A helix that runs out into a short loop poses a mixed chemical problem. It exposes nonpolar side chains that are best covered, charged ones that are costly to take out of water, and backbone groups left without partners where the helix ends. A binder has to accommodate all of these within a small area. Here the surface belongs to an OmpA family protein from Pseudenhygromyxa sp. WMMC2535, and the binder is a nanobody of 114 residues. Every structure and outcome below is predicted by computation, and none has been measured.

Target sequence: MQVTAVVVDAGIIEACGIQSNNAYFDYDSAKLDPATRALLSEIADCFDDGPLAGEGLELIGHADPRGSDEYNLELGESRAQSVARVLIANGMSPTHVEVESQGEALAHEDPERWPEDRRVDVRLGS

Starting nanobody: QVQLVESGGGLVQVGGSLRLSCVVSGSVSNIVSIGWYRQAPGKRREMVADIFSDGYTFYAGSVKGRFTISRDNAKKTSYLQMNNVKPEDTGVYYCRLASDDSYWGQGTQVTVSS

A model of the two together, with the target as the first chain:
Amino acid sequence: MQVTAVVVDAGIIEACGIQSNNAYFDYDSAKLDPATRALLSEIADCFDDGPLAGEGLELIGHADPRGSDEYNLELGESRAQSVARVLIANGMSPTHVEVESQGEALAHEDPERWPEDRRVDVRLGS
Amino acid sequence: QVQLVESGGGLVQVGGSLRLSCVVSGSVSNIVSIGWYRQAPGKRREMVADIFSDGYTFYAGSVKGRFTISRDNAKKTSYLQMNNVKPEDTGVYYCRLASDDSYWGQGTQVTVSS
Repeated sequence: MQVTAVVVDAGIIEACGIQSNNAYFDYDSAKLDPATRALLSEIADCFDDGPLAGEGLELIGHADPRGSDEYNLELGESRAQSVARVLIANGMSPTHVEVESQGEALAHEDPERWPEDRRVDVRLGS
Repeated sequence: QVQLVESGGGLVQVGGSLRLSCVVSGSVSNIVSIGWYRQAPGKRREMVADIFSDGYTFYAGSVKGRFTISRDNAKKTSYLQMNNVKPEDTGVYYCRLASDDSYWGQGTQVTVSS
């Protein structure tokens, strides 16, 4: 079973007082594990009516290099959209959540590092 | 101007059922989701259920299997069917429309009595 990392920018962790740096969810499942849902709920609260209220958030999906460029671009977007839905359901405005995909563009050549490529980065928006 | 009007709240006995309705009026484009939230006295407002325009649904763990969210796009209405209600379901229930902005109704009180 392949998992996807949710990697939260250090600035968000510090501003929101979040205890965990990373969480994982199972991409092949429509469900996110409880730890990932709790993390995203904390982030959503922070951006909705907490320390980062009014700020935008950027989600960037990535994939390892297996498959076509086109497939991996869509996969990255799908991963980021899954995270976005959770944030929106927890109260964030859709206009404050931006979804992007890099597909395999930043993927590692070394197969032992491909788990690091299967991720969604969560960053403050520009 | 967008307005959300909730209805269907009231007093219900433990184990009973209620159906909440949320009617959206005004011009709204790019609807992302319509959801239900609740706030008990002294607690933060929490998500109860949300339904996205593509049909994807979310439920709070505390209500999963007991509540069902649905929508009628022709009537611009969202429904929350509340079955087997418990005392902890007591609170003010708010409808939320997520689109180019977040729009909230004024809320409808649900009180579960034993």

Residues are numbered sequentially along each chain, without an antibody numbering scheme, and all substitutions are in the binder.

In the starting model, the binder's CDR2 lies along the target helix that carries Arg85, Val86, Ile88 and Ala89. CDR3 meets the following loop, and both CDR1 and CDR3 touch the target's Pro94. From the framework, the binder's Tyr37 hydrogen-bonds to the backbone of target Ala89 and its Arg44 pairs with target Asp49, while its Lys64 sits near the like charge of target Lys31. This sequence is the first working design, the reference against which a trial is ranked until another replaces it.

Trial 1 combines F52R and D54N in CDR2 with S99Y in CDR3, and ranks worse. In the working design, Phe52 covers the target's Arg85, Ile88 and Ala89, Asp54 forms a salt bridge with Arg85, and Ser99 only grazes Pro94 and Thr95. The variant cannot be placed on the target with confidence. Removing a negative charge and adding a positive one beside Arg85 is a plausible cause, though the three effects cannot be separated.

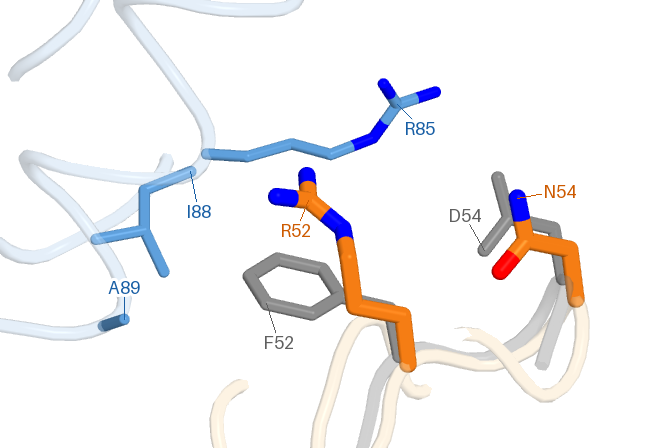
F52R and D54N near target Arg85, Ile88 and Ala89, with the variant laid onto the earlier pose, old side chains in gray, new ones in orange and target residues in blue. These views use one predicted model apiece and draw its polar contacts as dashes; the text counts only contacts that most of the models share.

Trial 2, with F52I, D54P and Y56I, all in CDR2, ranks worse than the working design. Besides the Phe52 and Asp54 contacts, this set gives up Tyr56, which rests against the target's Arg85 and hydrogen-bonds to the backbone of Ala30. No reliable pose emerges. Arg85 would lose its aromatic neighbours and its charge partner together, and proline may also distort the loop.

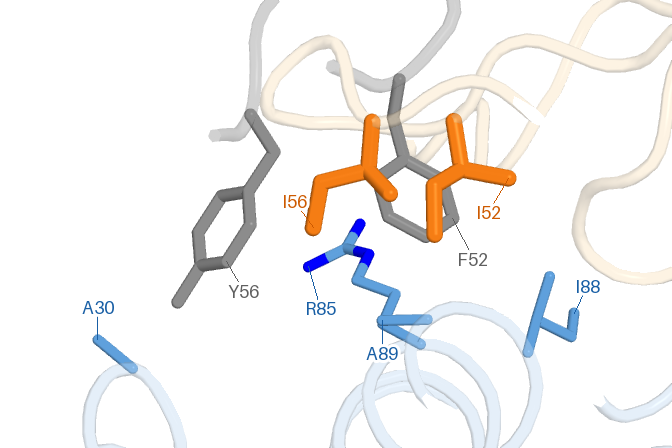
F52I and Y56I with target Ala30, Arg85, Ile88 and Ala89.

Trial 3 pairs S33R in CDR1 with D50Q in CDR2, and the pair ranks worse. Ser33 just brushes the target's Ile88, and Asp50 sits against Ala89. The variant's position on the target is uncertain. Both replacements are longer and polar, so they may find neither room nor partners over this nonpolar part of the helix.

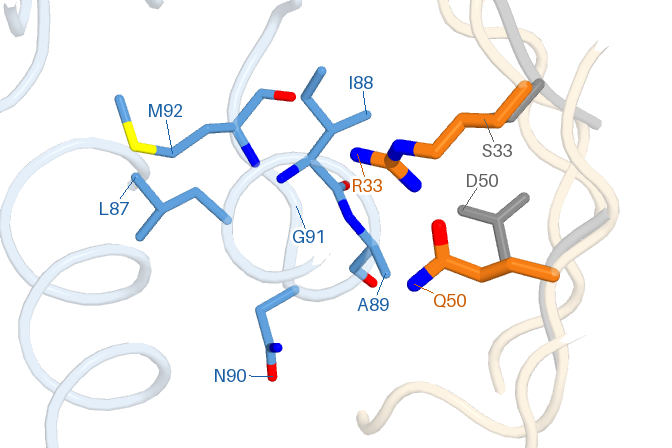
S33R and D50Q laid onto the earlier pose, beside the target stretch from Leu87 to Met92.

Trial 4 makes D54R in CDR2 with R96P and S99M in CDR3. It ranks worse, and the prediction settles on no convincing arrangement. The binder's Arg96 hydrogen-bonds to the backbone of target Ile88, Gly91 and Met92, a good use of a guanidinium group where a helix ends in free carbonyls. Proline cannot donate such bonds, and Arg54 would turn the salt bridge with Arg85 into a repulsion. Either could account for the result, and the part played by the peripheral Met99 is unknown.

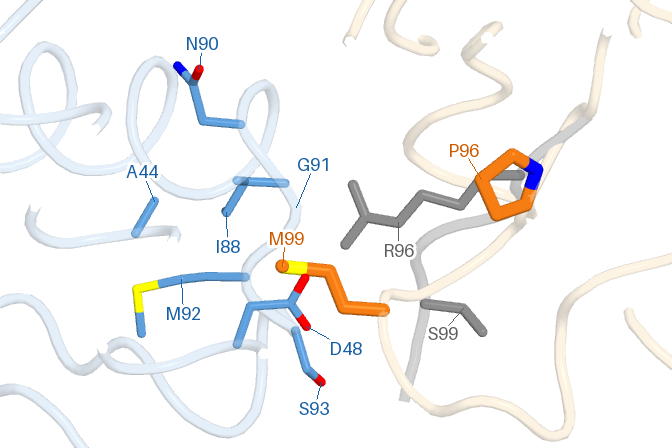
S99M and R96P laid onto the earlier pose, with target residues including Ile88, Gly91, Met92 and Ser93.

Trial 5 is the single substitution F58E in CDR2, which ranks far better. Phe58 lay across the target's Arg85, Val86 and Ala89. Glu58 keeps the Ala89 contact and forms a new salt bridge with the target's Arg37, on a neighbouring helix. The likely explanation is that glutamate suits both parts of this spot: its methylene groups cover some nonpolar surface, while its carboxylate meets a charge that the ring left unpaired. F58E is carried into the working design.

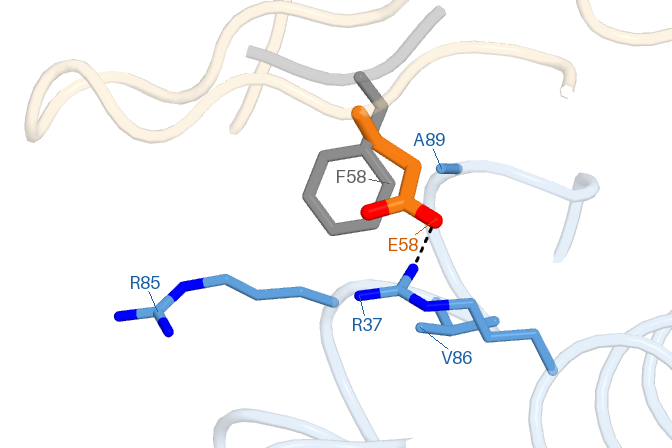
F58E with target Arg37, Arg85, Val86 and Ala89.

In trial 6, A98G in CDR3 ranks far worse. The methyl group of Ala98 rests on the target's Pro94, which glycine hardly reaches. The binder's Val32 also loses the contact it has with Ile88 in the working design. One methyl thus appears to matter both for covering the proline ring and for seating its surroundings, and the flexibility of glycine may add to the cost.

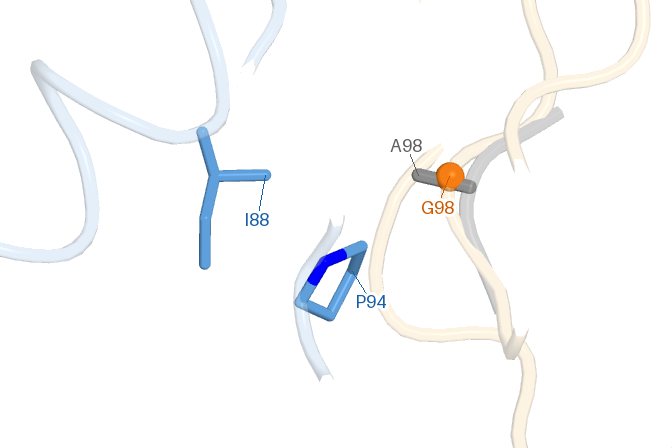
A98G with target Ile88 and Pro94.

Trial 7 brings E58D in CDR2 together with S99T in CDR3, for a far worse ranking. Asp58 still forms the salt bridge with the target's Arg37 but no longer lies against Ala89. Thr99 stays marginal, skimming Pro94, and the binder's Asp100 gains a backbone hydrogen bond to Ser93. If position 58 is responsible, which this pair cannot establish, then charge alone is insufficient and the extra methylene of glutamate matters.

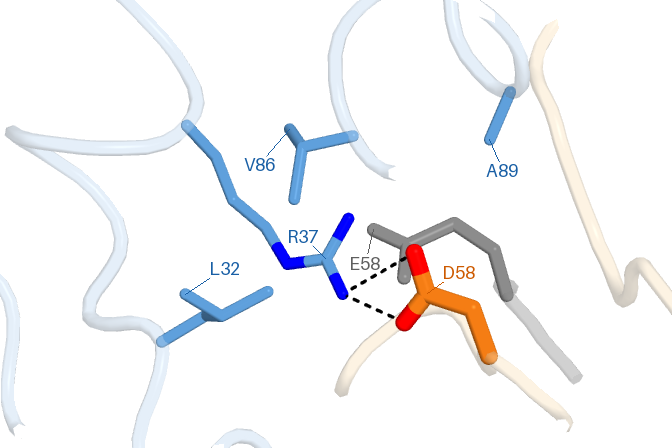
E58D with target Leu32, Arg37, Val86 and Ala89.

Trial 8 tests T57K and E58F in CDR2 with S99P in CDR3. The set ranks far worse and yields no dependable pose. Thr57 has no lasting contact with the target and Ser99 very little, whereas restoring Phe58 removes the Arg37 salt bridge. That reversal probably explains much of the drop, although the added positive charge and the proline may contribute.

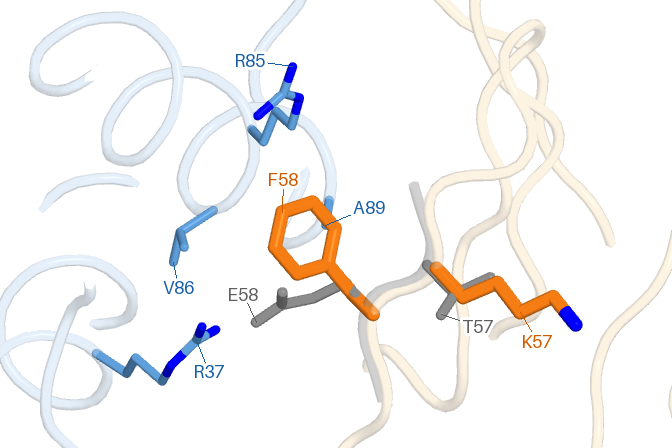
E58F and T57K laid onto the earlier pose, near target Arg37, Arg85, Val86 and Ala89.

Trial 9, S29F alone in CDR1, ranks far worse. Ser29 makes no persistent contact with the target, yet the variant has no trustworthy placement. The contacts do not explain this; a change in the shape of CDR1 is one possibility.

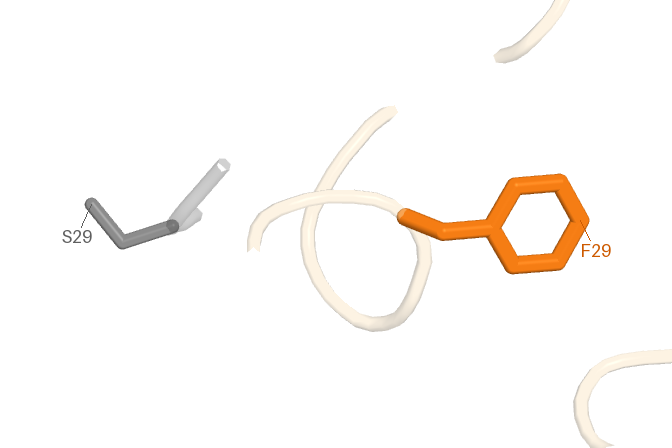
S29F laid onto the earlier pose, with no target residue close enough to be drawn.

Trial 10 introduces V32T in CDR1 with S53T and Y56F in CDR2, and ranks better. Thr32, much the same shape as valine, keeps the contacts with the target's Ile88 and Pro94. Position 53 stays clear of the target before and after. Phe56 lies against Arg85 as the tyrosine did, and the binder's Glu58 gains a contact with Arg85. These small changes may let the loops settle more closely on the helix, but no single one can be credited. All three enter the working design.

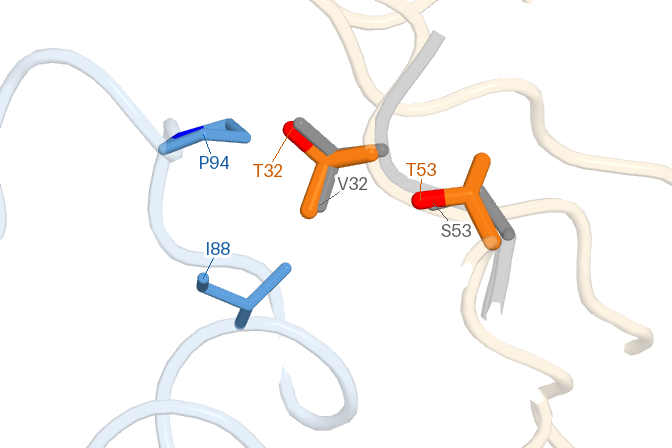
V32T and S53T with target Ile88 and Pro94.

Trial 11 places D50L and E58W in CDR2. The result ranks far worse, with no credible pose. Asp50 touches the target's Ala89, and Glu58 by now lies along Arg85, Val86 and Ala89 while pairing with Arg37. Tryptophan forfeits that salt bridge, and two larger side chains may crowd the same turn of helix. Leucine cannot be judged separately here.

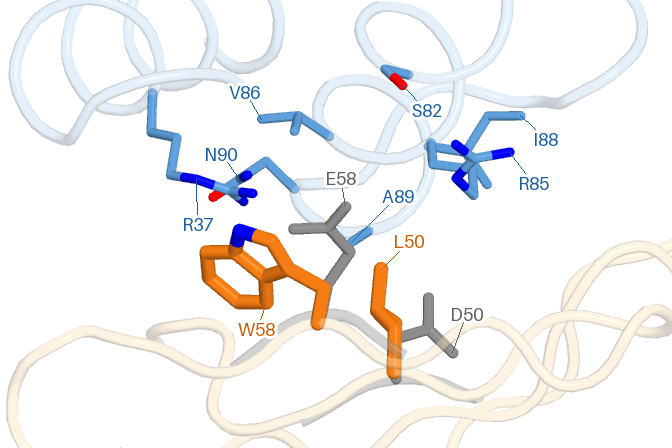
E58W and D50L laid onto the earlier pose, with target residues including Arg37, Arg85, Val86 and Ala89.

Trial 12 combines T32S in CDR1 with D50Q and F56Y in CDR2, and ranks far worse. Ser32, lacking the methyl of threonine, still meets the target's Pro94 but loses Ile88. Gln50 stays on Ala89 and Tyr56 on Arg85, while the binder's Glu58 loses its close fit against both of those residues. Thinner coverage of the helix is a reasonable reading, perhaps with the longer Gln50 displacing its neighbour.

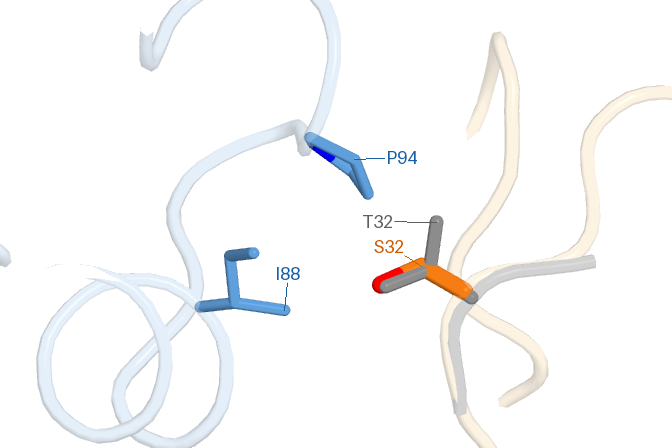
T32S with target Ile88 and Pro94.

Trial 13 joins S33A in CDR1 to D50V in CDR2 and ranks better. Ala33 gives up the faint touch that serine made on the target's Ile88, and Val50 takes over the Ala89 contact. Elsewhere the binder's Met47 loses Ala89 and its Glu58 loses Arg85, so the gain does not come from added contacts. More likely it reflects their chemistry, since valine can cover an alanine methyl without the cost of burying a carboxylate. Ala33 may also help, and the working design takes both substitutions.

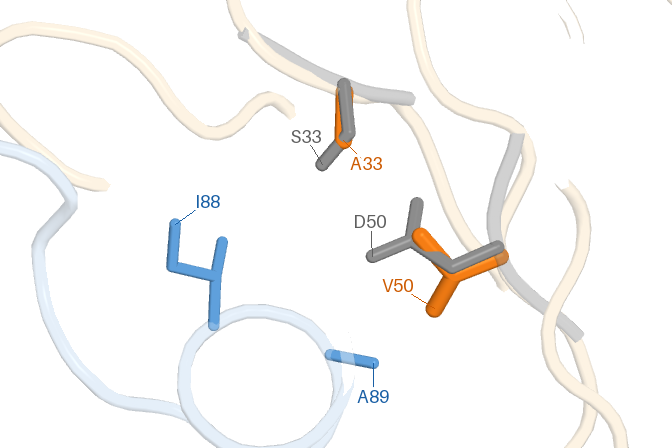
D50V and S33A with target Ile88 and Ala89.

With E58K in CDR2, trial 14 ranks far worse. Glu58 pairs with the target's Arg37 and leans on Val86 and Ala89; the lysine variant finds no assured position. Lysine has methylene groups to offer, but its positive tip would sit near both Arg37 and Arg85, so repulsion is the natural inference.

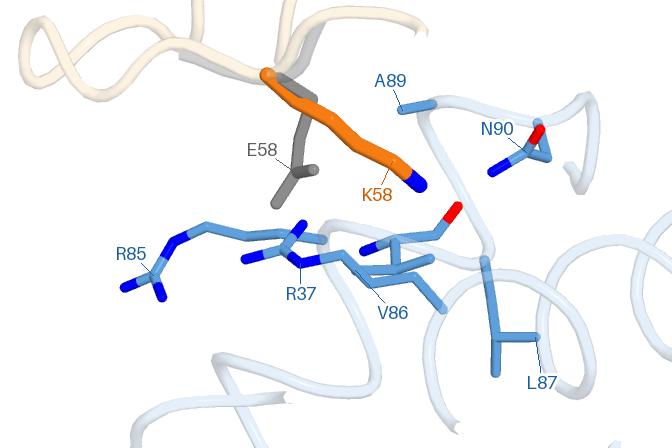
E58K laid onto the earlier pose, with target residues including Arg37, Arg85, Val86 and Ala89.

Trial 15 makes E58Q at the same position, and this ranks worse. Gln58 lies against the target's Arg85 and Val86, but the Arg37 salt bridge and the Ala89 contact are gone, and the binder's Asp100 loses its contact with Thr95. Because glutamine is nearly the same size as glutamate, the comparison points to the charge. A neutral side chain appears to cost less than a positive one.

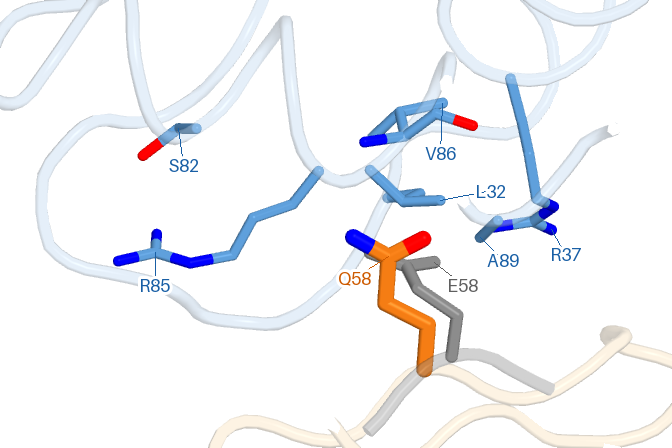
E58Q with target residues including Arg37, Arg85, Val86 and Ala89.

In trial 16 the substitution is V50W in CDR2, and the ranking is far worse. Val50 fits against the target's Ala89, whereas the tryptophan variant cannot be located on the target with any certainty. The indole is probably too large for the space, so nonpolar character alone does not seem to be enough here.

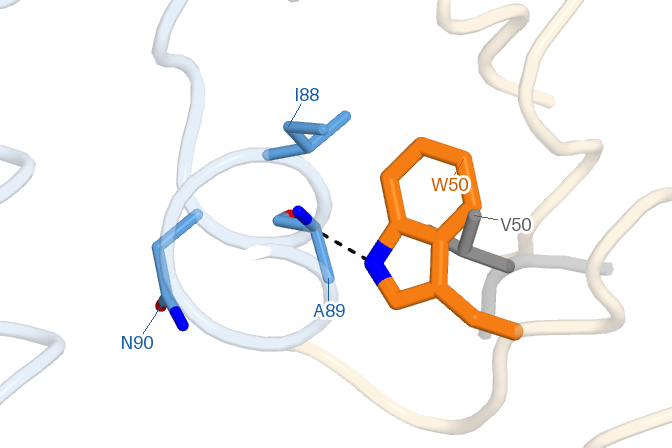
V50W laid onto the earlier pose, with target Ile88, Ala89 and Asn90.

Trial 17, F52W in CDR2, ranks far worse than the working design. Trp52 keeps the contacts that phenylalanine made with the target's Arg85 and Ala89 but misses Ile88. The binder's Glu58 also comes off Ala89, and its Asp100 off Thr95. Losses that far apart suggest that the larger ring shifts the whole nanobody.

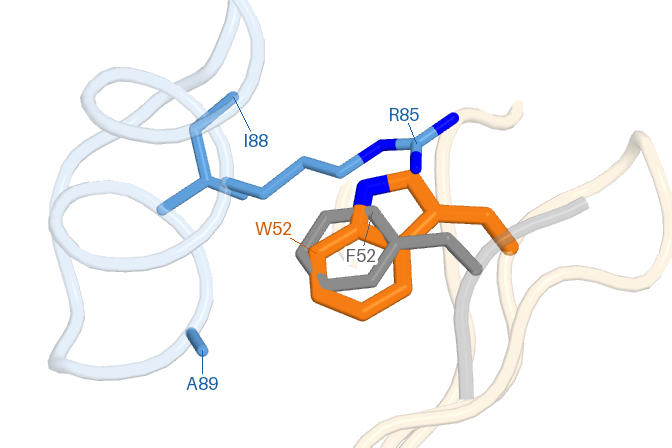
F52W with target Arg85, Ile88 and Ala89.

Trial 18 makes F56N in CDR2 and ranks about the same. Asn56 rests against the target's Arg85 as phenylalanine did, although the salt bridge from the binder's Asp54 to Arg85 disappears. An aromatic ring therefore seems dispensable at position 56, and that bridge may count for less than its presence suggests. The working design keeps Phe56.

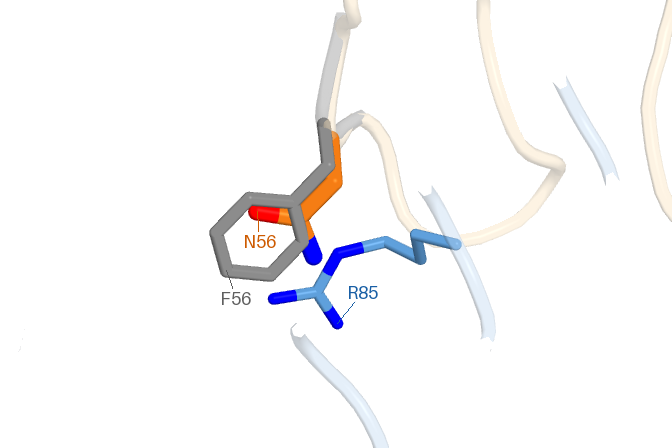
F56N with target Arg85.

The best design overall is the one from trial 13, which carries V32T, S33A, D50V, S53T, Y56F and F58E. It ranks far better than the start, and its interface is predicted with confidence.

Final nanobody: QVQLVESGGGLVQVGGSLRLSCVVSGSVSNITAIGWYRQAPGKRREMVAVIFTDGFTEYAGSVKGRFTISRDNAKKTSYLQMNNVKPEDTGVYYCRLASDDSYWGQGTQVTVSS

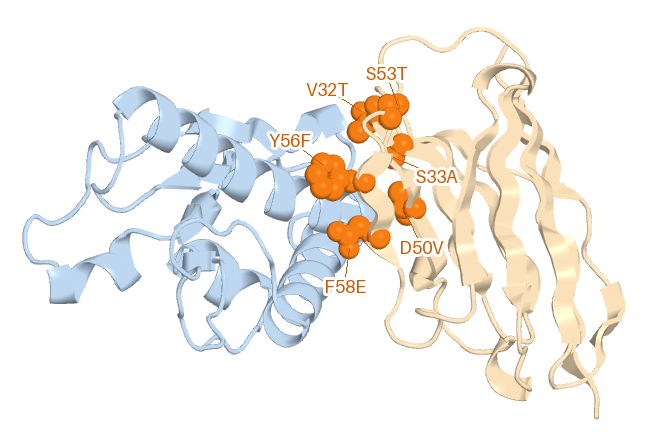
The whole final complex, with the target in pale blue, the binder in pale orange and the side chains that differ from the start as orange spheres.

Against this target, the predictions favor a close nonpolar fit over Ile88, Ala89 and Pro94, with charges at the rim. The clearest preference is for glutamate at binder position 58, negative enough to pair with the target's Arg37 and long enough to lie on Val86 and Ala89. The fit is completed by phenylalanine at 52 across Arg85, Ile88 and Ala89, and by the methyl of Ala98 on Pro94. Compact, branched side chains at 32 and 50, threonine and valine here, are also favored, although each arrived alongside other substitutions.

The binder's Arg96 and Tyr37 supply hydrogen bonds to the target backbone at the end of the helix, and its Asp100 meets the backbone of Ser93, but none of these is tested alone. Positions 54 and 56 attend to the target's Arg85 and appear to allow more latitude, with asparagine tolerated at 56. The predictions disfavor positive charge facing the target's arginines, a neutral side chain at 58, tryptophan at 50 or 52, glycine at 98, and phenylalanine at 29, even though that last position lies outside the modelled contacts.